The target was a bacterial GIY-YIG domain-containing protein.

Target sequence: MEWQPCVYILASRRHGTLYVGVTSNLIGRLIQHREGLIPGFTSRYGVHRLVWYDVADTMEAAIHREKQLKRWNRDWKLRLIEEHNPGWDDLALGLGLPPVKESDT

Starting antibody Fv: VH: QVQLVQSGAEVKKPGSSVKVSCKASGGSISNNAIHWVRQAPGQGLEWMGIIIARLRFTYYNQRFKGRVTITADESTSTAYMELSSLRSEDTAVYYCARIEPDEPEKYTLAVWGQGTLVTVSS VL: DIVMTQTPLSLSVTPGQPASISCRSSQSLLHSNGKTYLHWYLQKPGQSPQLLIYEVSNRFSGVPDRFSGSGSGTDFTLKISRVEAEDVGVYYCMQLSVLTATFGQGTKLEIK

Computed backbone of the complex, before any changes:
């Protein structure tokens, strides 16, 4: 399995609750979020739909980007998501994962 | 409409390698997984592995681990499957396949390449 | 790996008669999202596999309504209510509930 630093945004639904994360293994991390193996915010609030991600050359760059996005207000994050994903589609389908179960829709 | 177009048939000797290409026309492979499946003559379908080019993510059926390498070239929208140390039982039609991106609710391999026959004989 | 077992492996059917193909998985195909990713494909002679039924029972676009799927958990069935000459080929069940996709052995359907 290749090591690829990524920063990502999960959402509970279109215009729902957002979570910003960083990982070196996006596929594995998404499985963990969806199976409830990561305790905390995302499992409590069903924040599992992948609505945005970007790759980085190093983990340091990915962490820097994550910290930047965490400081952004919500409207800035919404604009970032909608720039290339105006439908709020689950981008994980293109990554070989089935859609998440909609829990709070 | 995305189509998957594969390279032509090949004849190989035992012990050699083969590299089959799969080009996505009308779409990109960067964010959309490409699966590889093979079928020996008169036999069933066997899943070989998956690649997601943007993530540099590959995962292989353990049956082929060590002999199969799946790669991609994002600039040409082409995935490749290389099988090394060929044996006569590797004679098969090799397919690439993907989920239809415009129908995400249909999470299944709906788009298939035409297949590439690889014959391994001495 | 999830083992998919099809029965029968071969069918010879008089045109107009029904056909039934069974597929059994070594473990439940119910995914944590509440869906069951069991699919059926037809491979006609000389062609690539083509999707017939997705997610147990949903006909793919253009598939005649004489094809139907059913089942749950580990046991699944594809039925053809009235077999036609164009239905010849090999039928496969396939699961995509886990990352390693697996197929049944195939069921060859022939016309008597």
């Amino acid at each position: 399995m290749e090591w690829q630093p990524c920063v990502y945004i999960l959402a509970s639904r279109r215009h729902g609750t957002l979570y910003v994360g960083v990982t070196s293994n996006l596929i594995g991390r998404l499985i963990q979020h969806r199976e409830g193996l990561i305790p905390g915010f995302t499992s409590r609030y069903g924040v599992h739909r992948l609505v945005w991600y970007d790759v980085a050359d190093t983990m340091e760059a990915a962490i820097h980007r994550e910290k930047q996005l965490k400081r952004w207000n919500r409207d800035w994050k919404l604009r970032l998501i909608e720039e290339h994903n105006p439908g709020w589609d689950d981008l994980a389908l293109g990554l070989g994962l089935p859609p998440v179960k909609e829990s709070d829709t | 409409q995305v189509q998957l177009v594969q390279s032509g048939a090949e004849v190989k000797k035992p012990g050699s390698s083969v590299k089959v290409s799969c080009k996505a026309s009308g779409g990109s492979i960067s964010n959309n997984a490409i699966h590889w499946v093979r079928q020996a003559p008169g036999q069933g379908l066997e899943w070989m592995g998956i690649i997601i080019a943007r993530l540099r993510f590959t995962y292989y059926n353990q049956r082929f681990k060590g002999r199969v390498t799946i790669t991609a070239d994002e600039s040409t929208s082409t995935a490749y499957m290389e099988l090394s140390s060929l044996r006569s039982e590797d004679t098969a039609v090799y397919y690439c396949a993907r989920i239809e991106p415009d129908e995400p609710e249909k999470y299944t391999l709906a788009v298939w390449g035409q297949g590439t026959l690889v014959t391994v004989s001495s | 790996d999830i083992v998919m077992t099809q029965t029968p492996l071969s069918l010879s059917v008089t045109p107009g008669q029904p056909a039934s193909i069974s597929c059994r998985s070594s473990q439940s195909l119910l995914h944590s999202n509440g869906k069951t990713y069991l699919h059926w494909y037809l491979q006609k002679p000389g062609q690539s596999p083509q999707l017939l039924i997705y997610e147990v029972s949903n006909r793919f676009s253009g598939v005649p309504d004489r094809f139907s799927g059913s089942g749950s958990g580990t046991d699944f069935t594809l039925k053809i209510s009235r077999v036609e000459a164009e239905d010849v080929g090999v039928y496969y069940c396939m699961q995509l509930s886990v990352l390693t996709a697996t197929f049944g052995q195939g069921t060859k359907l022939e016309i008597k």

Every structure and binding outcome I describe was predicted by computer, not measured.

## Variant 1: position L:33

The first mutation was N to W at position L:33 (L: and H: mark the binder's light and heavy chains, each numbered sequentially). What it did, basically, was reduce predicted binding. In CDR-L1, the asparagine had hydrogen-bonded to the backbone of target P99. Tryptophan may have been too bulky for that job, but the variant had no reliable pose to inspect.

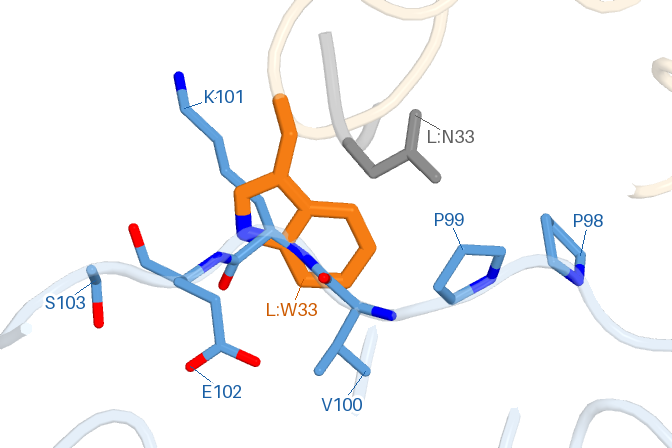
N to W at position L:33, overlaid on the earlier pose near target P98 to S103, with the old side chain gray, the new one orange and target residues blue. Dashes in these pictures mark polar contacts in a single prediction; the text follows the consensus of the predictions, so the two can differ.

## Variant 2: position L:33

With N to D at position L:33, the design was expected to come out behind the running best, still the starting sequence. Its placement was uncertain too. Aspartate is about the size of asparagine, but its charged side chain cannot donate a hydrogen bond, so I suspected that the amide itself mattered.

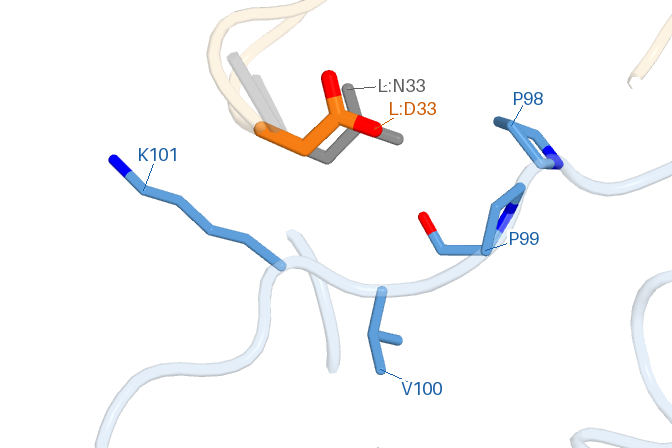
N to D at position L:33, overlaid on the earlier pose beside target P98 to K101.

## Variant 3: position H:54

The variant with R to F at position H:54 behaved as a compromised binder in the prediction. This CDR-H2 arginine had rested against target Y53 and formed a salt bridge with target D54. Phenylalanine offered a packing surface without the charge, a plausible reason for the drop, though its contacts could not be established.

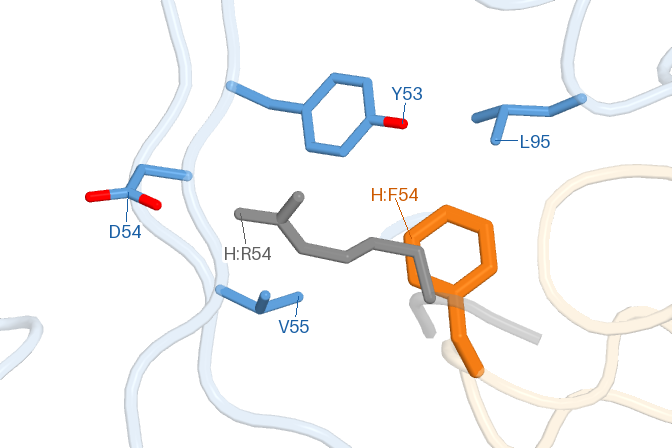
R to F at position H:54, with target Y53, D54, V55 and L95.

## Variant 4: positions H:54 and H:56

I'd call R to S at position H:54, together with R to Y at position H:56, a loser for predicted binding. H:R56 had only grazed target E2 and Q4, while serine lacked the reach and charge of H:R54. With no trustworthy pose and neither mutation tried alone, I couldn't divide the blame.

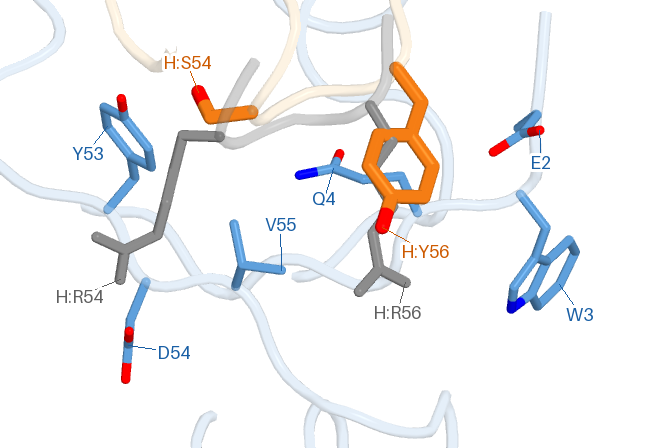
R to S at position H:54 and R to Y at position H:56, with target E2 to Q4 and Y53 to V55.

## Variant 5: position H:54

What R to Y at position H:54 did was lower computed binding. Tyrosine's hydroxyl could in principle hydrogen-bond to target D54, but apparently that was no substitute for arginine. The modelled complex was too uncertain to say more.

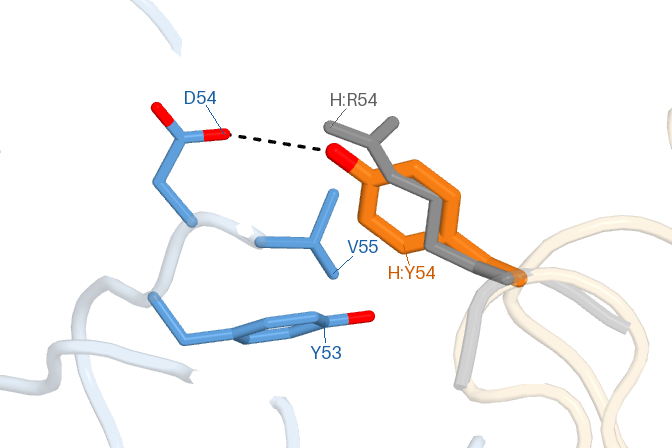
R to Y at position H:54, beside target Y53, D54 and V55.

## Variant 6: positions H:54 and L:33

Pairing R to W at position H:54 with N to D at position L:33 gave a design predicted to trail the running best. It replaced the partners of both target D54 and target P99, and no dependable pose emerged. The aspartate had already hurt alone, so tryptophan's share remained unknown.

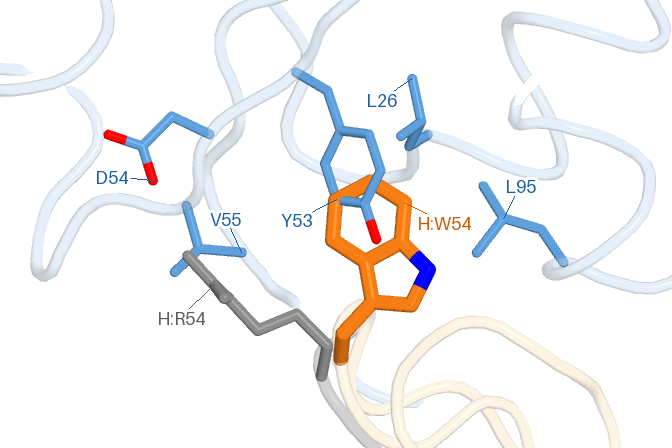
R to W at position H:54, overlaid on the earlier pose near target L26, Y53, D54 and L95.

## Variant 7: position H:54

The variant with R to D at position H:54 was modelled as a weaker binder. A negative charge facing target D54 could have turned attraction into repulsion, although the geometry was unresolved. The starting design remained the running best.

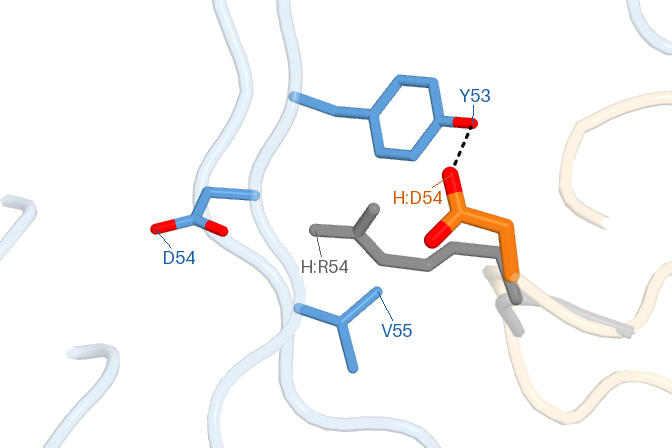
R to D at position H:54, with target Y53, D54 and V55.

## Variant 8: position L:98

I'd call V to P at position L:98 a big winner for predicted binding, and it became the running best. In CDR-L3, valine had made no lasting contact, whereas proline sat against target P98. Next door, L:L99 gained packing with target I27 and a backbone-to-backbone hydrogen bond with target G96, and L:Y37 reached target P99.

In exchange, H:I52 lost target I27, H:L55 lost target Y53, and L:S32 gave up its hydrogen bond to target E35. Proline restricts the backbone, so my reading was that it held the loop in a shape that suited the target.

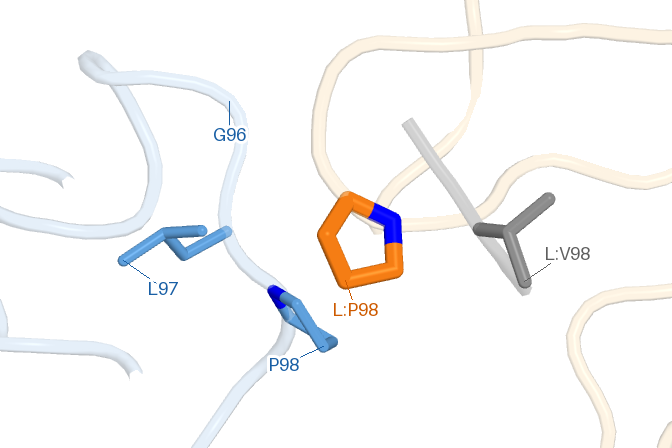
V to P at position L:98, with the old binder overlaid on the new pose beside target G96, L97 and P98.

## Variant 9: position H:108

What T to R at position H:108 did, basically, was leave predicted binding about where it was, so it wasn't kept. Neither side chain at this CDR-H3 position engaged the target steadily.

Elsewhere, H:I52 and H:L55 recovered their lost packing, and L:P98 met target I31. But H:N31 lost its hydrogen bond to target Y53, H:R54 its salt bridge, and H:I99 its contact with target L93. Those changes may have cancelled out.

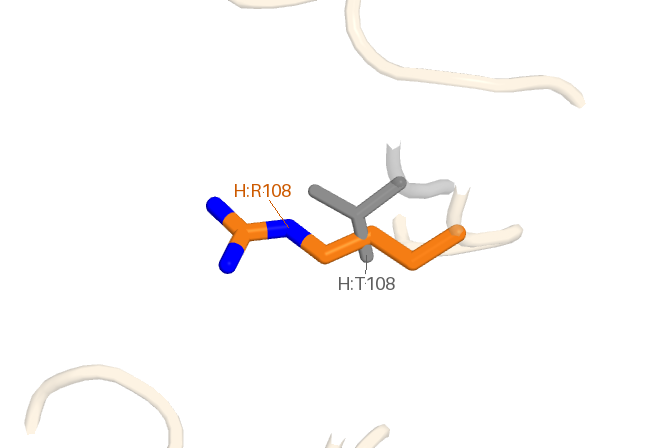
T to R at position H:108, with no target residue near enough to draw.

## Variant 10: position H:107

Y to E at position H:107 was predicted to come out far behind the running best. This CDR-H3 tyrosine had lain along target G96, L97, P98 and P99, hydrogen-bonding to the glycine's backbone. Glutamate kept only the contact with target P98.

The L:L99 backbone bond also disappeared, as did H:I99's packing with target L93 and L:Y37's with target P99, although H:I52 and H:L55 regained contacts. This largely nonpolar stretch seemed to suit a broad ring much better than a charge.

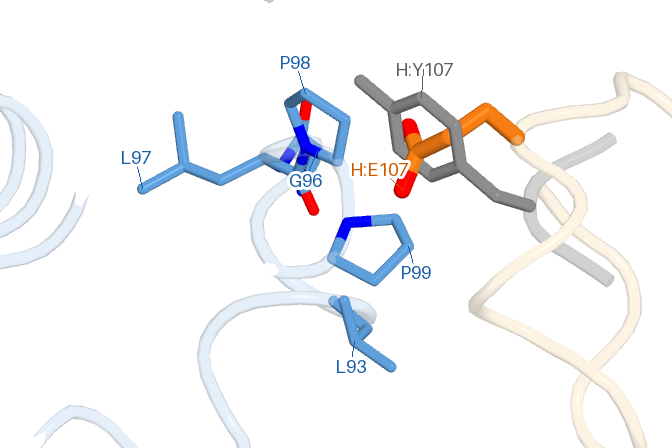
Y to E at position H:107, with target L93 and G96 to P99.

## Variant 11: position H:102

The variant with D to N at position H:102 behaved as an improved binder in the prediction and became the running best. Neither residue at this CDR-H3 site held a steady contact, so contacts didn't explain the gain. Removing a negative charge may have eased repulsion from target D89.

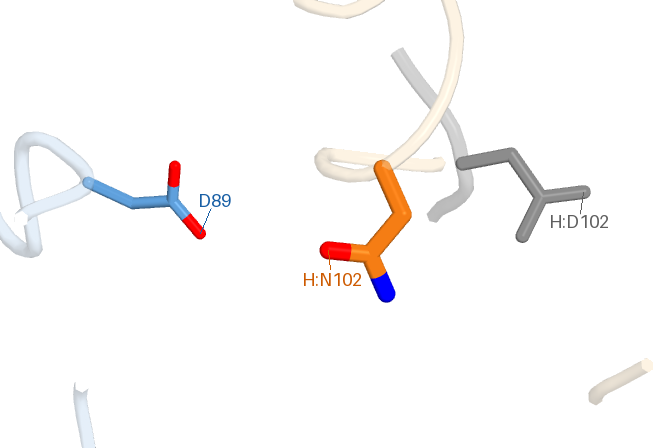
D to N at position H:102, with target D89.

## Variant 12: positions H:107 and L:98

I'd call Y to I at position H:107, combined with P to T at position L:98, a heavy loser for modelled binding. The tyrosine had covered target L93 and G96 to P99, and the proline had met target P98. Neither replacement touched the target consistently, and L:L99 lost both target I27 and its backbone bond to target G96. Either mutation, or both, could have been responsible.

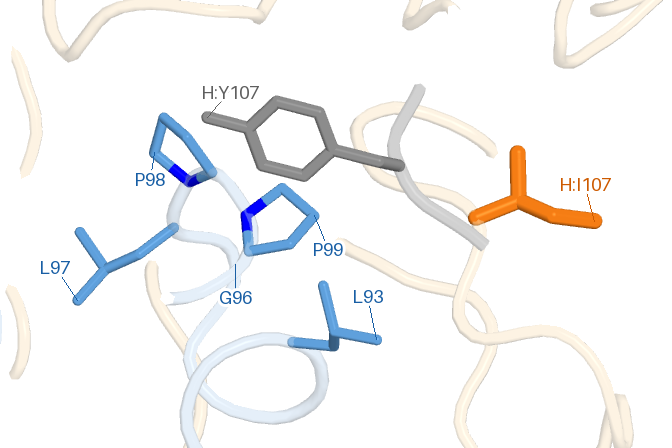
Y to I at position H:107, with target L93 and G96 to P99.

## Variant 13: position H:32

What N to R at position H:32 did was leave computed binding essentially unchanged, and the asparagine stayed. Both residues only brushed target G94, so the extra length and charge in CDR-H1 apparently found nothing useful to do.

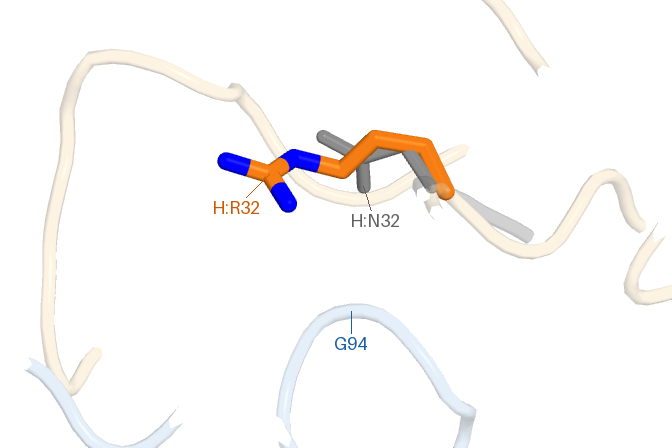
N to R at position H:32, beside target G94.

## Variant 14: positions H:52 and H:104

With I to V at position H:52 and P to E at position H:104, the design was expected to come out ahead of the running best, and both mutations were carried forward. In CDR-H2, isoleucine had by then been touching target I27 and L95, and the smaller valine kept only the latter. Position H:104 had no stable contact before or after.

Its neighbour H:E105, however, gained a salt bridge with target R49, a hydrogen bond to the backbone of target D90 and packing against target L93. Removing proline may have let CDR-H3 rearrange, but neither mutation was tested alone.

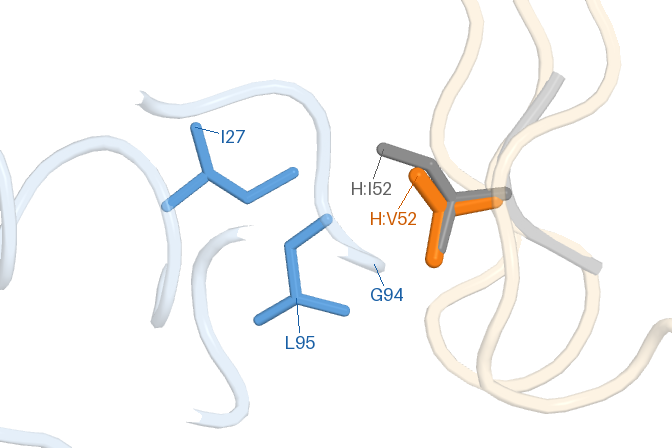
I to V at position H:52, with target I27, G94 and L95.

## Variant 15: position L:98

The variant with P to Y at position L:98 behaved as a poorer binder in the prediction, so the proline stayed. Tyrosine kept the contact with target P98 and added target I31 and L97. Meanwhile, L:L99 lost target L97, and H:E105 lost its hydrogen bond to target D90. I inferred that loop shape mattered more here than a larger side chain.

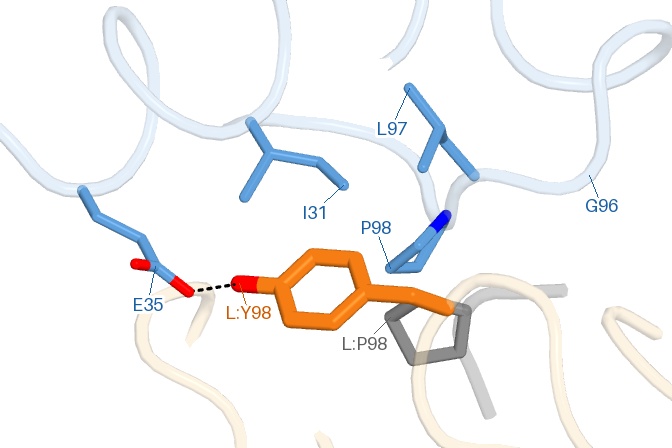
P to Y at position L:98, with target I31, E35 and G96 to P98.

## What the predictions favored

The overall best was variant 14, with a confidently modelled interface and far better predicted binding than the start. It carried V to P at position L:98, D to N at position H:102, I to V at position H:52 and P to E at position H:104.

Final sequence: VH: QVQLVQSGAEVKKPGSSVKVSCKASGGSISNNAIHWVRQAPGQGLEWMGIIVARLRFTYYNQRFKGRVTITADESTSTAYMELSSLRSEDTAVYYCARIEPNEEEKYTLAVWGQGTLVTVSS VL: DIVMTQTPLSLSVTPGQPASISCRSSQSLLHSNGKTYLHWYLQKPGQSPQLLIYEVSNRFSGVPDRFSGSGSGTDFTLKISRVEAEDVGVYYCMQLSPLTATFGQGTKLEIK

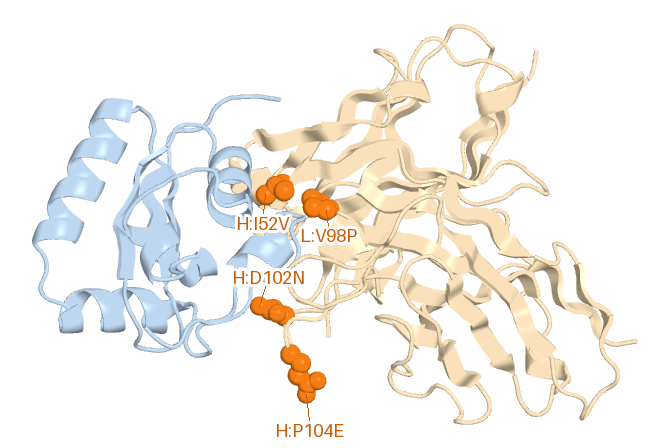
The whole final complex, with the target pale blue, the binder pale orange and side chains that differ from the start as orange spheres.

So what did this target want? The predictions favored a close fit around target L93 to P99. That meant an aromatic ring with a hydrogen-bond donor at H:107 and a proline at L:98, joining L:H31 and L:Y37 around target P98. The target's backbone supplied hydrogen bonds, from G94 to H:A33, from G96 to L:L99 and H:Y107, and from P99 to a small amide at L:33.

Beside that, they favored hydrophobic side chains at H:52, H:55 and H:57 over the patch formed by target L26, I27 and L95, with arginine at H:54 facing target Y53 and D54. In CDR-H3, they preferred a neutral amide to an acid at H:102, and the best design paired H:E105 with target R49.

They argued against swapping H:R54 for an aromatic or acidic residue, putting bulk or negative charge at L:33, or giving up H:Y107 or L:P98. Adding arginine at the margins, at H:32 or H:108, brought no predicted benefit.